Side-chain swaps in a minibinder designed against YdbP

YdbP is a thioredoxin-like protein from Bacillus subtilis. The site considered here is a short loop and the helical stretch that follows it.

Target sequence: MKKITTNEQFNELIQSDKEIIVKFYADWCPDCTRMNMFIGDILEEYNQNDWYELNKDELPDLAEKYQVMGIPSLLIFKNGEKTAHLHSANAKTPEEVTEFLSEHIS

Starting binder, 93 residues: DDEDYLSEEDEEFLIEMLELMAEKFEKAARKSERLKRRYARAYVDWFVRYFGGDERRVLRFLRRALRRFRDDEEMRRFLEYLIRMLEEDIRRQ

The two are predicted to dock like this:
Amino acid sequence: MKKITTNEQFNELIQSDKEIIVKFYADWCPDCTRMNMFIGDILEEYNQNDWYELNKDELPDLAEKYQVMGIPSLLIFKNGEKTAHLHSANAKTPEEVTEFLSEHIS
Amino acid sequence: DDEDYLSEEDEEFLIEMLELMAEKFEKAARKSERLKRRYARAYVDWFVRYFGGDERRVLRFLRRALRRFRDDEEMRRFLEYLIRMLEEDIRRQ
């Protein structure tokens, strides 16, 4: 996953006409660590999609703007708009993440 | 009823989590004591949730992990810190 480090970079990337997947995380977050342990196979399965990650503590205005209340969260963007949001409560297992992606990635 | 039972898969998962947490904890500790405590708090709380709120079971697991990693100075320091924090949590009950 490529890291987004600025608001400008984020605003540019979400304009994509293809779905992009953005993970919101923090370094202290144990559930984020857990996701990193299982996400590798999912990244391989969805390797035709662009995956990004964003540290909520470094870019708090984006977390507020998109109502990221818990972490990790996966957000899908296309044409400048959020098209899907996997809340942290539903992001605990590979099965939950895969089901979300199968529903929202064309 | 074996409250200490962990499947081989669960134990390997939790040990891997500890190894990854220790790396992040050491980085935080180099920056400040405040970050060190914040990371440890998040990790202890995560283990307590994982074990369904059973703080004493978490304590037993961490003590077993401490024995497993007895020759790893960084892991020992990390585990001792978590154990101390959890012991204080239990004492307040």

The target's loop supplies W28 and C29, and its helical stretch supplies P30, D31, T33, R34 and M37. In the starting binder, F13, E16, M17, L20 and M21 of helix 1 together cover target P30, T33, R34 and M37. On helix 2, Y39 meets target D27 and W28, while A42, Y43 and W46 gather around target P30. All structures and binding outcomes described here are computed predictions, and none has been measured. Each mutant is made from, and compared with, the best design so far, called the template.

The first mutant combines Y43N and W46F in helix 2. Both original rings rest on target P30, and W46 also hydrogen-bonds to target D31. Predicted affinity rises sharply, and this mutant becomes the template. N43 only grazes the proline, while F46 lies against target P30, D31 and R34. Binder K24, K27 and A28 now reach target W28, and Y39 leaves target D27. Less bulk around the proline may let helix 1 settle against the tryptophan, although neither swap can be credited alone.

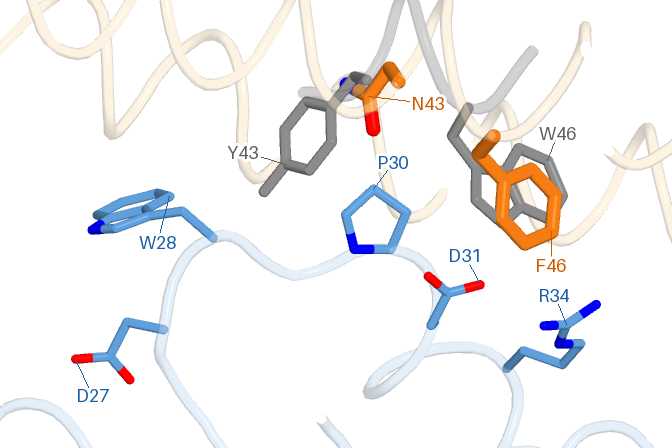
Binder swaps W46F and Y43N, with old side chains in gray, new ones in orange, and target D27, W28, P30, D31 and R34 in blue. Here and below, any dashes link polar atoms that lie close in one sampled model; the text goes by what most predictions agree on, which may be fewer bonds.

Next, M17L in helix 1 is paired with L35A in helix 2. M17 spans target P30, T33, R34 and M37, and L35 touches target W28. The mutant scores far below the template and cannot be placed reliably on the target. Alanine may leave the tryptophan poorly covered, but this pair does not separate the two effects.

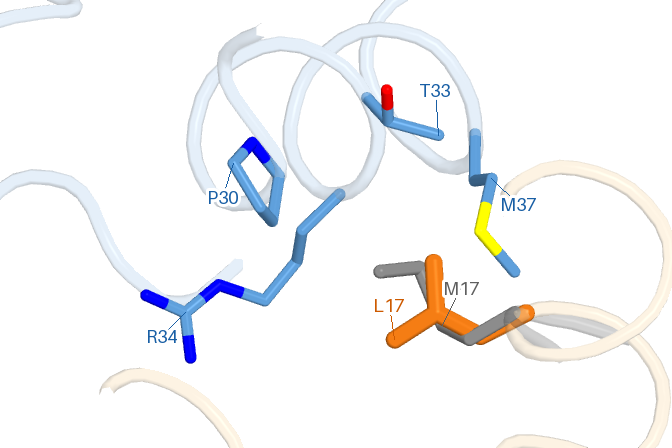
M17L, overlaid on the template's pose, with target P30, T33, R34 and M37.

M17L is then made alone, replacing the same methionine over target P30, T33, R34 and M37. The swap is predicted to improve binding and joins the template. L17 touches only target T33 and M37, and binder M21 loses its contact with target P30. Leucine, being less flexible than methionine, may fit this patch at a smaller cost in mobility. The result also implicates L35A in the preceding loss.

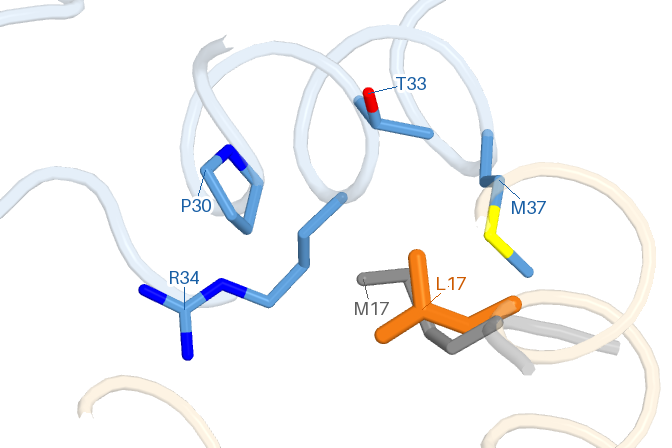
M17L beside target P30, T33, R34 and M37.

F13M and Y39T replace two aromatic residues, F13 against target R34 and M37, and Y39 against target W28 and P30. The modelled interaction gets weaker. M13 keeps both partners, but T39 retains only the tryptophan. Binder K27 and A28 leave target W28 as R38 reaches it, K24 touches target T33 without its former hydrogen bond, and R49 nears the like-charged target K92. These changes suggest a less favorable seating of the binder.

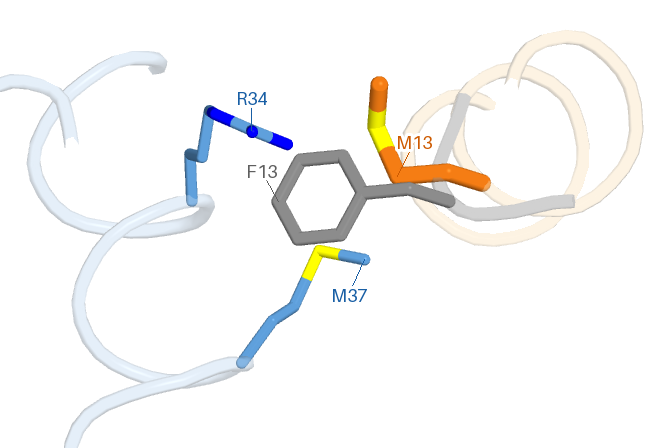
F13M with target R34 and M37.

D71G, in a binder loop, and E74K, in helix 4, replace acidic residues that make no lasting contact with the target. Predicted affinity is essentially unchanged, and the template is retained. Neither new residue engages the target, which probably explains why the change in charge is tolerated.

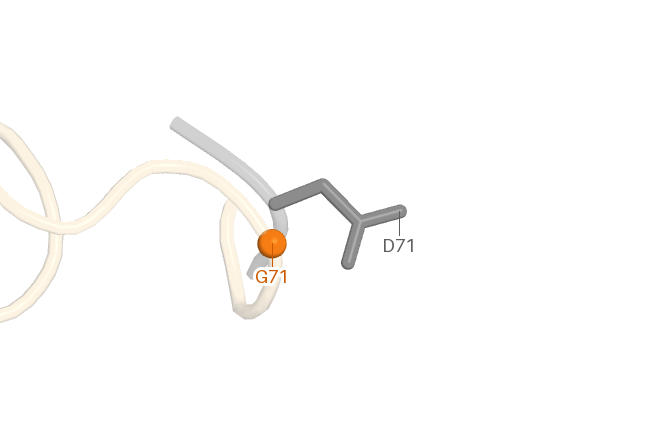
D71G, with no target residue near enough to draw.

Another mutant joins L35A to F46W, which restores the starting tryptophan. L35 sits against target W28, and F46 against target P30, D31 and R34. The modelled interface deteriorates greatly, leaving no dependable bound arrangement. This agrees with the earlier evidence against L35A, so the separate effect of F46W remains unknown.

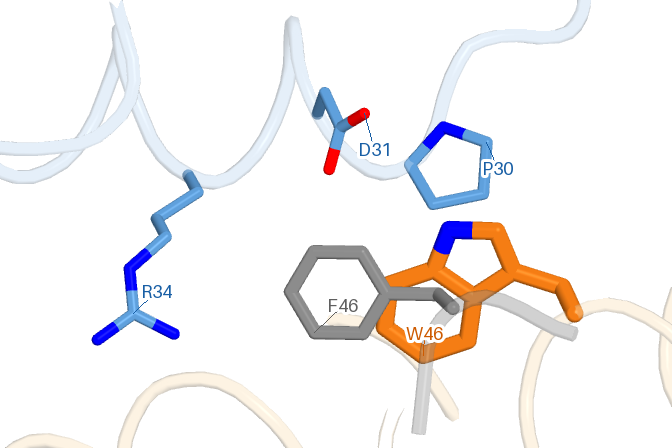
F46W near target P30, D31 and R34.

K36A in helix 2 and R70G in a loop remove two positive side chains, neither in steady contact with the target. Predicted affinity falls steeply. The replacements make no steady contact either, so the contacts do not explain the loss. An indirect effect on the binder's charge or conformation is possible.

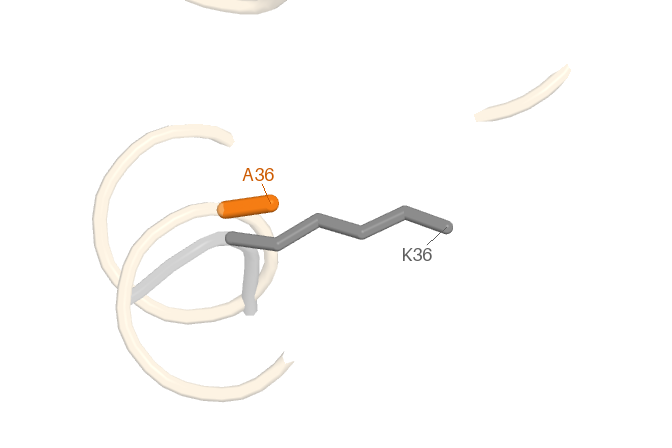
K36A, with no target residue within drawing range.

Y39M exchanges the helix 2 ring that lies on target W28 and P30 for a flexible chain. This mutant scores far below the template. M39 touches the tryptophan but not the proline, binder K31 leaves target W28, and K24 loses its hydrogen bond to target T33. New contacts from binder M21 and N43 to target P30, and from M21 to target T33, do not compensate. A broad, rigid ring seems better able to bridge the tryptophan and proline.

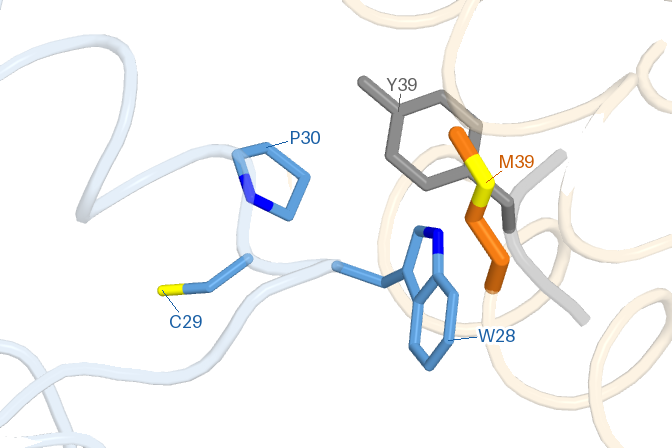
Y39M with target W28, C29 and P30.

K24V and N43M alter the helix 1 lysine that hydrogen-bonds to target T33 and the helix 2 asparagine that skims target P30. The pair is predicted to impair binding severely, and the binder's position becomes uncertain. Valine's side chain cannot make the hydrogen bond, and methionine returns bulk to position 43, so either or both could be responsible.

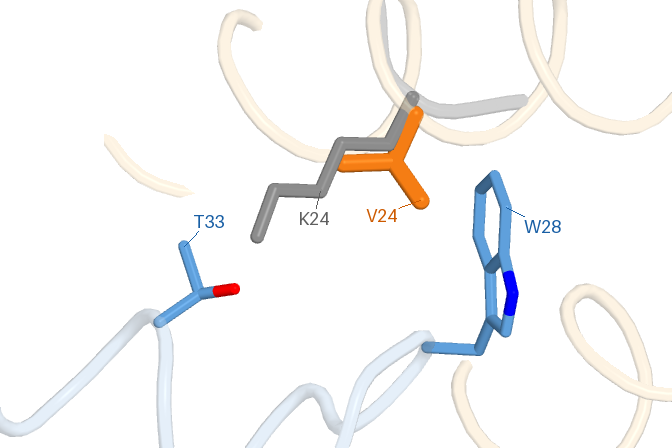
K24V, superimposed on the template's pose, with target W28 and T33.

In helix 2, R49I replaces an arginine that forms a salt bridge with target D31. The modelled interaction gets much weaker, and no trustworthy complex emerges. Isoleucine offers the aspartate neither charge nor side-chain hydrogen bonds, so this single swap suggests that the salt bridge helps anchor the binder.

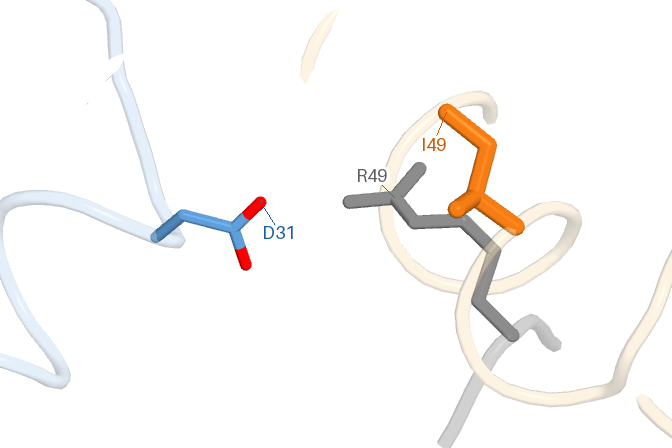
R49I and target D31.

V58A trims a helix 3 residue that has no persistent contact with the target. The mutant scores about level with the template and is not carried forward. A58 also stays out of the interface, and the binder appears to tolerate the smaller side chain.

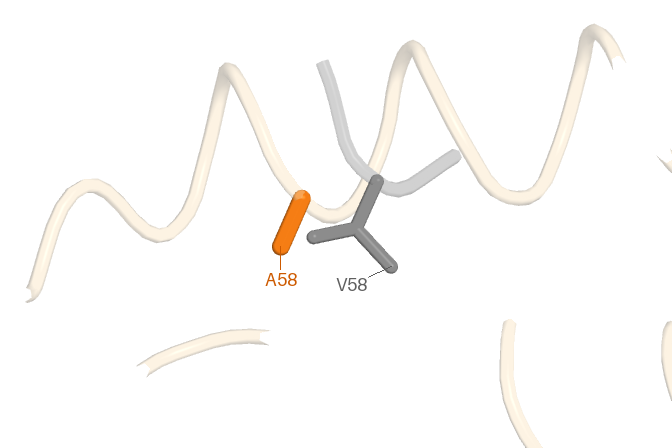
V58A, with no target residue close enough to show.

L35R and F46I change two helix 2 residues, the leucine on target W28 and the phenylalanine on target P30, D31 and R34. A large fall in predicted affinity follows, with no well-defined docking position. Arginine brings charge to a nonpolar contact and isoleucine lacks a flat aromatic face, and either might disturb the packing.

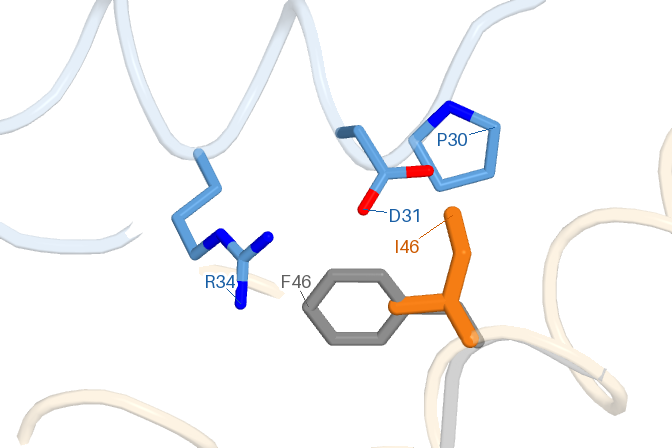
F46I, placed on the template's pose, with target P30, D31 and R34.

Made by itself, F13M replaces the helix 1 ring that covers target R34 and M37. Predicted affinity falls. Here M13 keeps only target M37, although it reached both residues when paired with Y39T. Since both mutants score below the template, the ring's shape and rigidity may matter more than simply reaching the arginine.

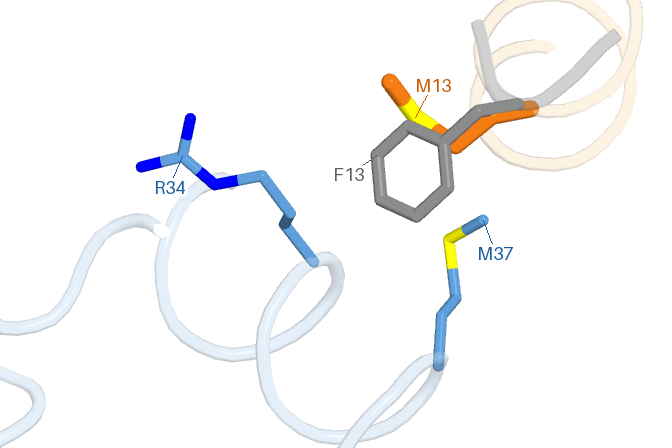
F13M next to target R34 and M37.

Y39T is likewise made alone, at the tyrosine spanning target W28 and P30. The modelled interface deteriorates markedly. T39 misses the proline, binder K27 and A28 lose target W28 while R38 gains it, and the hydrogen bond from K24 to target T33 disappears. As with Y39M, removing this ring from helix 2 disturbs contacts on helix 1, suggesting that it helps position both helices on the target.

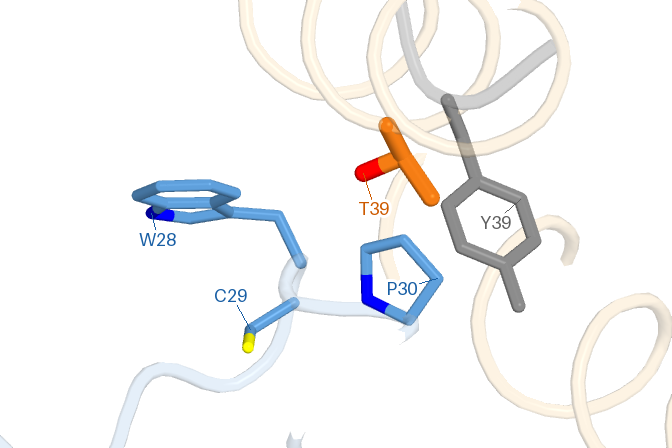
Y39T alongside target W28, C29 and P30.

L17F and A42Q enlarge the leucine on target T33 and M37 and the helix 2 alanine on target P30. Together they are predicted to impair binding greatly. F17 adds a contact with target P30, Q42 keeps the proline and hydrogen-bonds to the backbone of target W28, and binder M21 reaches target P30 and T33. However, binder R49 now lies close to target K92. The added bulk may shift the binder into a position where crowding and repulsion outweigh the new contacts.

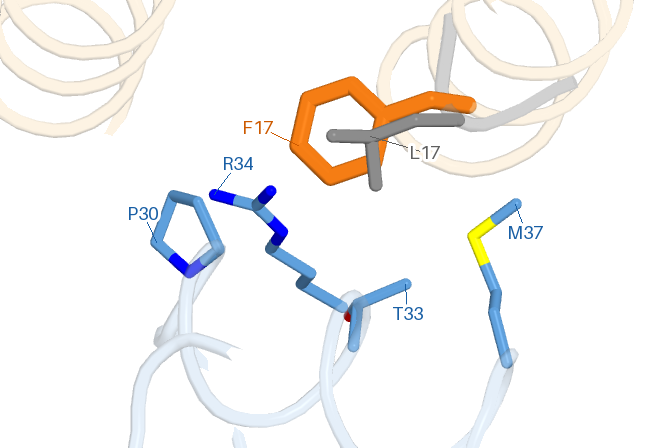
L17F with target P30, T33, R34 and M37.

L17W puts tryptophan in place of the same leucine against target T33 and M37. Predicted affinity drops far below that of the template, and the bound orientation is unresolved. The indole is probably too large for the space between helix 1 and the target helix.

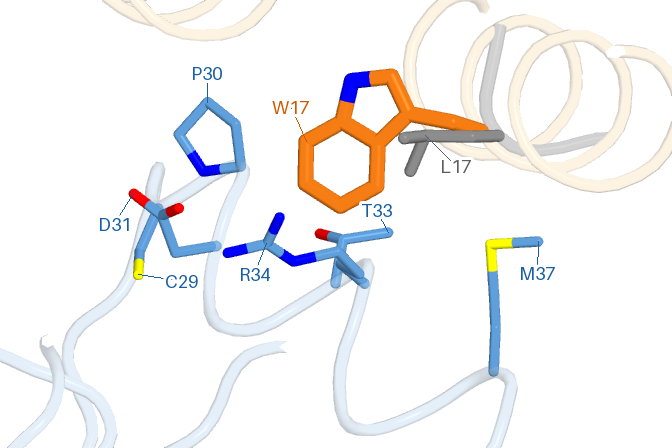
L17W, overlaid on the template's pose, with target C29, P30, D31, T33, R34 and M37.

F13V is then combined with L17W. The original residues lie a helical turn apart and share target M37, with F13 also on target R34 and L17 on target T33. The modelled interaction is much weaker, with no reliable placement of the binder. A smaller neighbor apparently does not make the tryptophan acceptable.

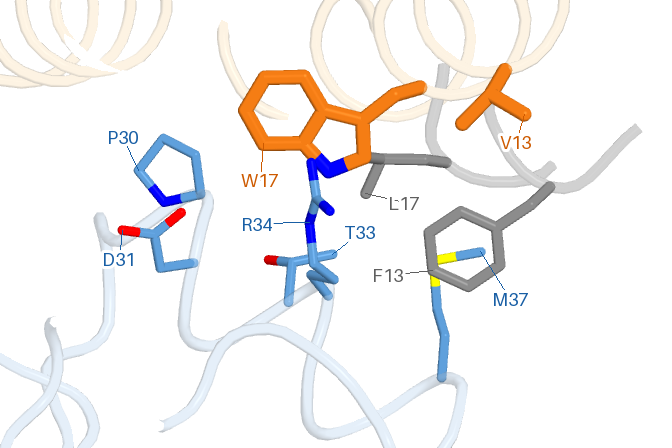
L17W and F13V with target P30, D31, T33, R34 and M37.

F13V with L17Y changes the same two residues that cover target T33, R34 and M37. The result scores far below the template. V13 has no lasting target contact, while Y17 takes over target R34 and M37 and gives up T33. Binder M21 reaches target P30, Y50 meets target R34, and R49 approaches target K92. A ring at position 17 seems a poor substitute for one at 13, and the like charges may add a penalty.

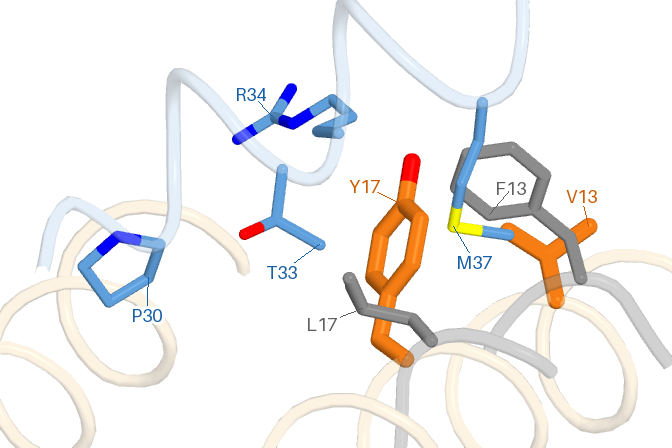
L17Y and F13V near target P30, T33, R34 and M37.

N43L puts a nonpolar residue in place of the helix 2 asparagine that only brushes target P30. The modelled interface deteriorates, and the template stands. L43 and binder M21 both settle against the proline, but K27 loses target W28. Fuller packing at position 43 may draw helix 1 away from the tryptophan, which would also fit the starting design with its tyrosine.

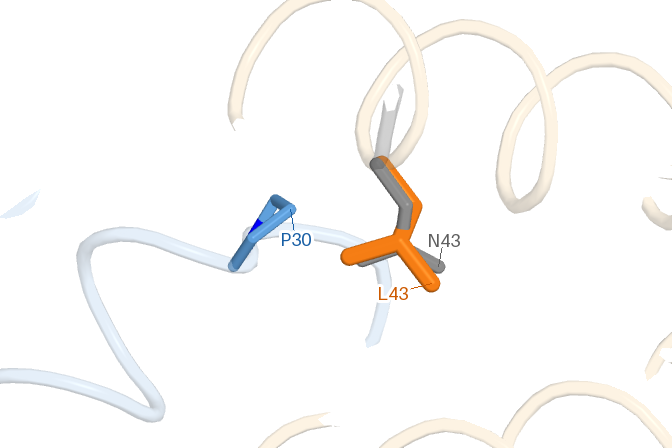
N43L beside target P30.

The best design overall carries M17L, Y43N and W46F. It scores far above the starting binder, and its interface is predicted with confidence.

Final sequence: DDEDYLSEEDEEFLIELLELMAEKFEKAARKSERLKRRYARANVDFFVRYFGGDERRVLRFLRRALRRFRDDEEMRRFLEYLIRMLEEDIRRQ

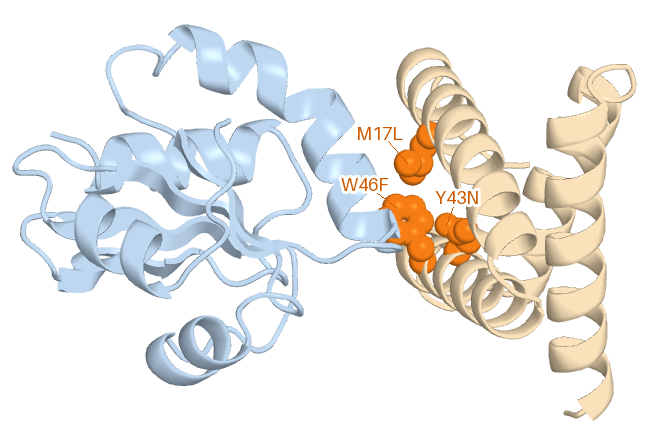
The whole final complex, with the target in pale blue, the binder in pale orange, and the side chains introduced by M17L, Y43N and W46F as orange spheres.

Against YdbP, the predictions favor two binder helices that enclose target W28 and P30 and continue along the target helix to M37. Binder K27, A28, K31 and L35 surround the tryptophan, with leucine preferred at 35, and an aromatic Y39 bridges it to the proline. Around the proline, the favored combination is a small A42, a lightly touching N43 and phenylalanine at 46. Along the target helix, the models prefer a ring at binder position 13 and a compact leucine at 17, accompanied by E16 and L20. Two polar links complete the modelled interface, a salt bridge from R49 to target D31 and a hydrogen bond from K24 to target T33, although K24 is never changed alone.

The predictions disfavor aromatic bulk at binder position 17, loss of the rings at 13 or 39, alanine at 35, leucine at 43 and loss of the arginine at 49. Arrangements that bring R49 near target K92 also accompany weaker predicted binding. Residues outside the interface are not always free to change, as the K36A and R70G pair shows, and added contacts do not by themselves raise predicted affinity. The models favor side chains sized so that both helices can rest on the site together.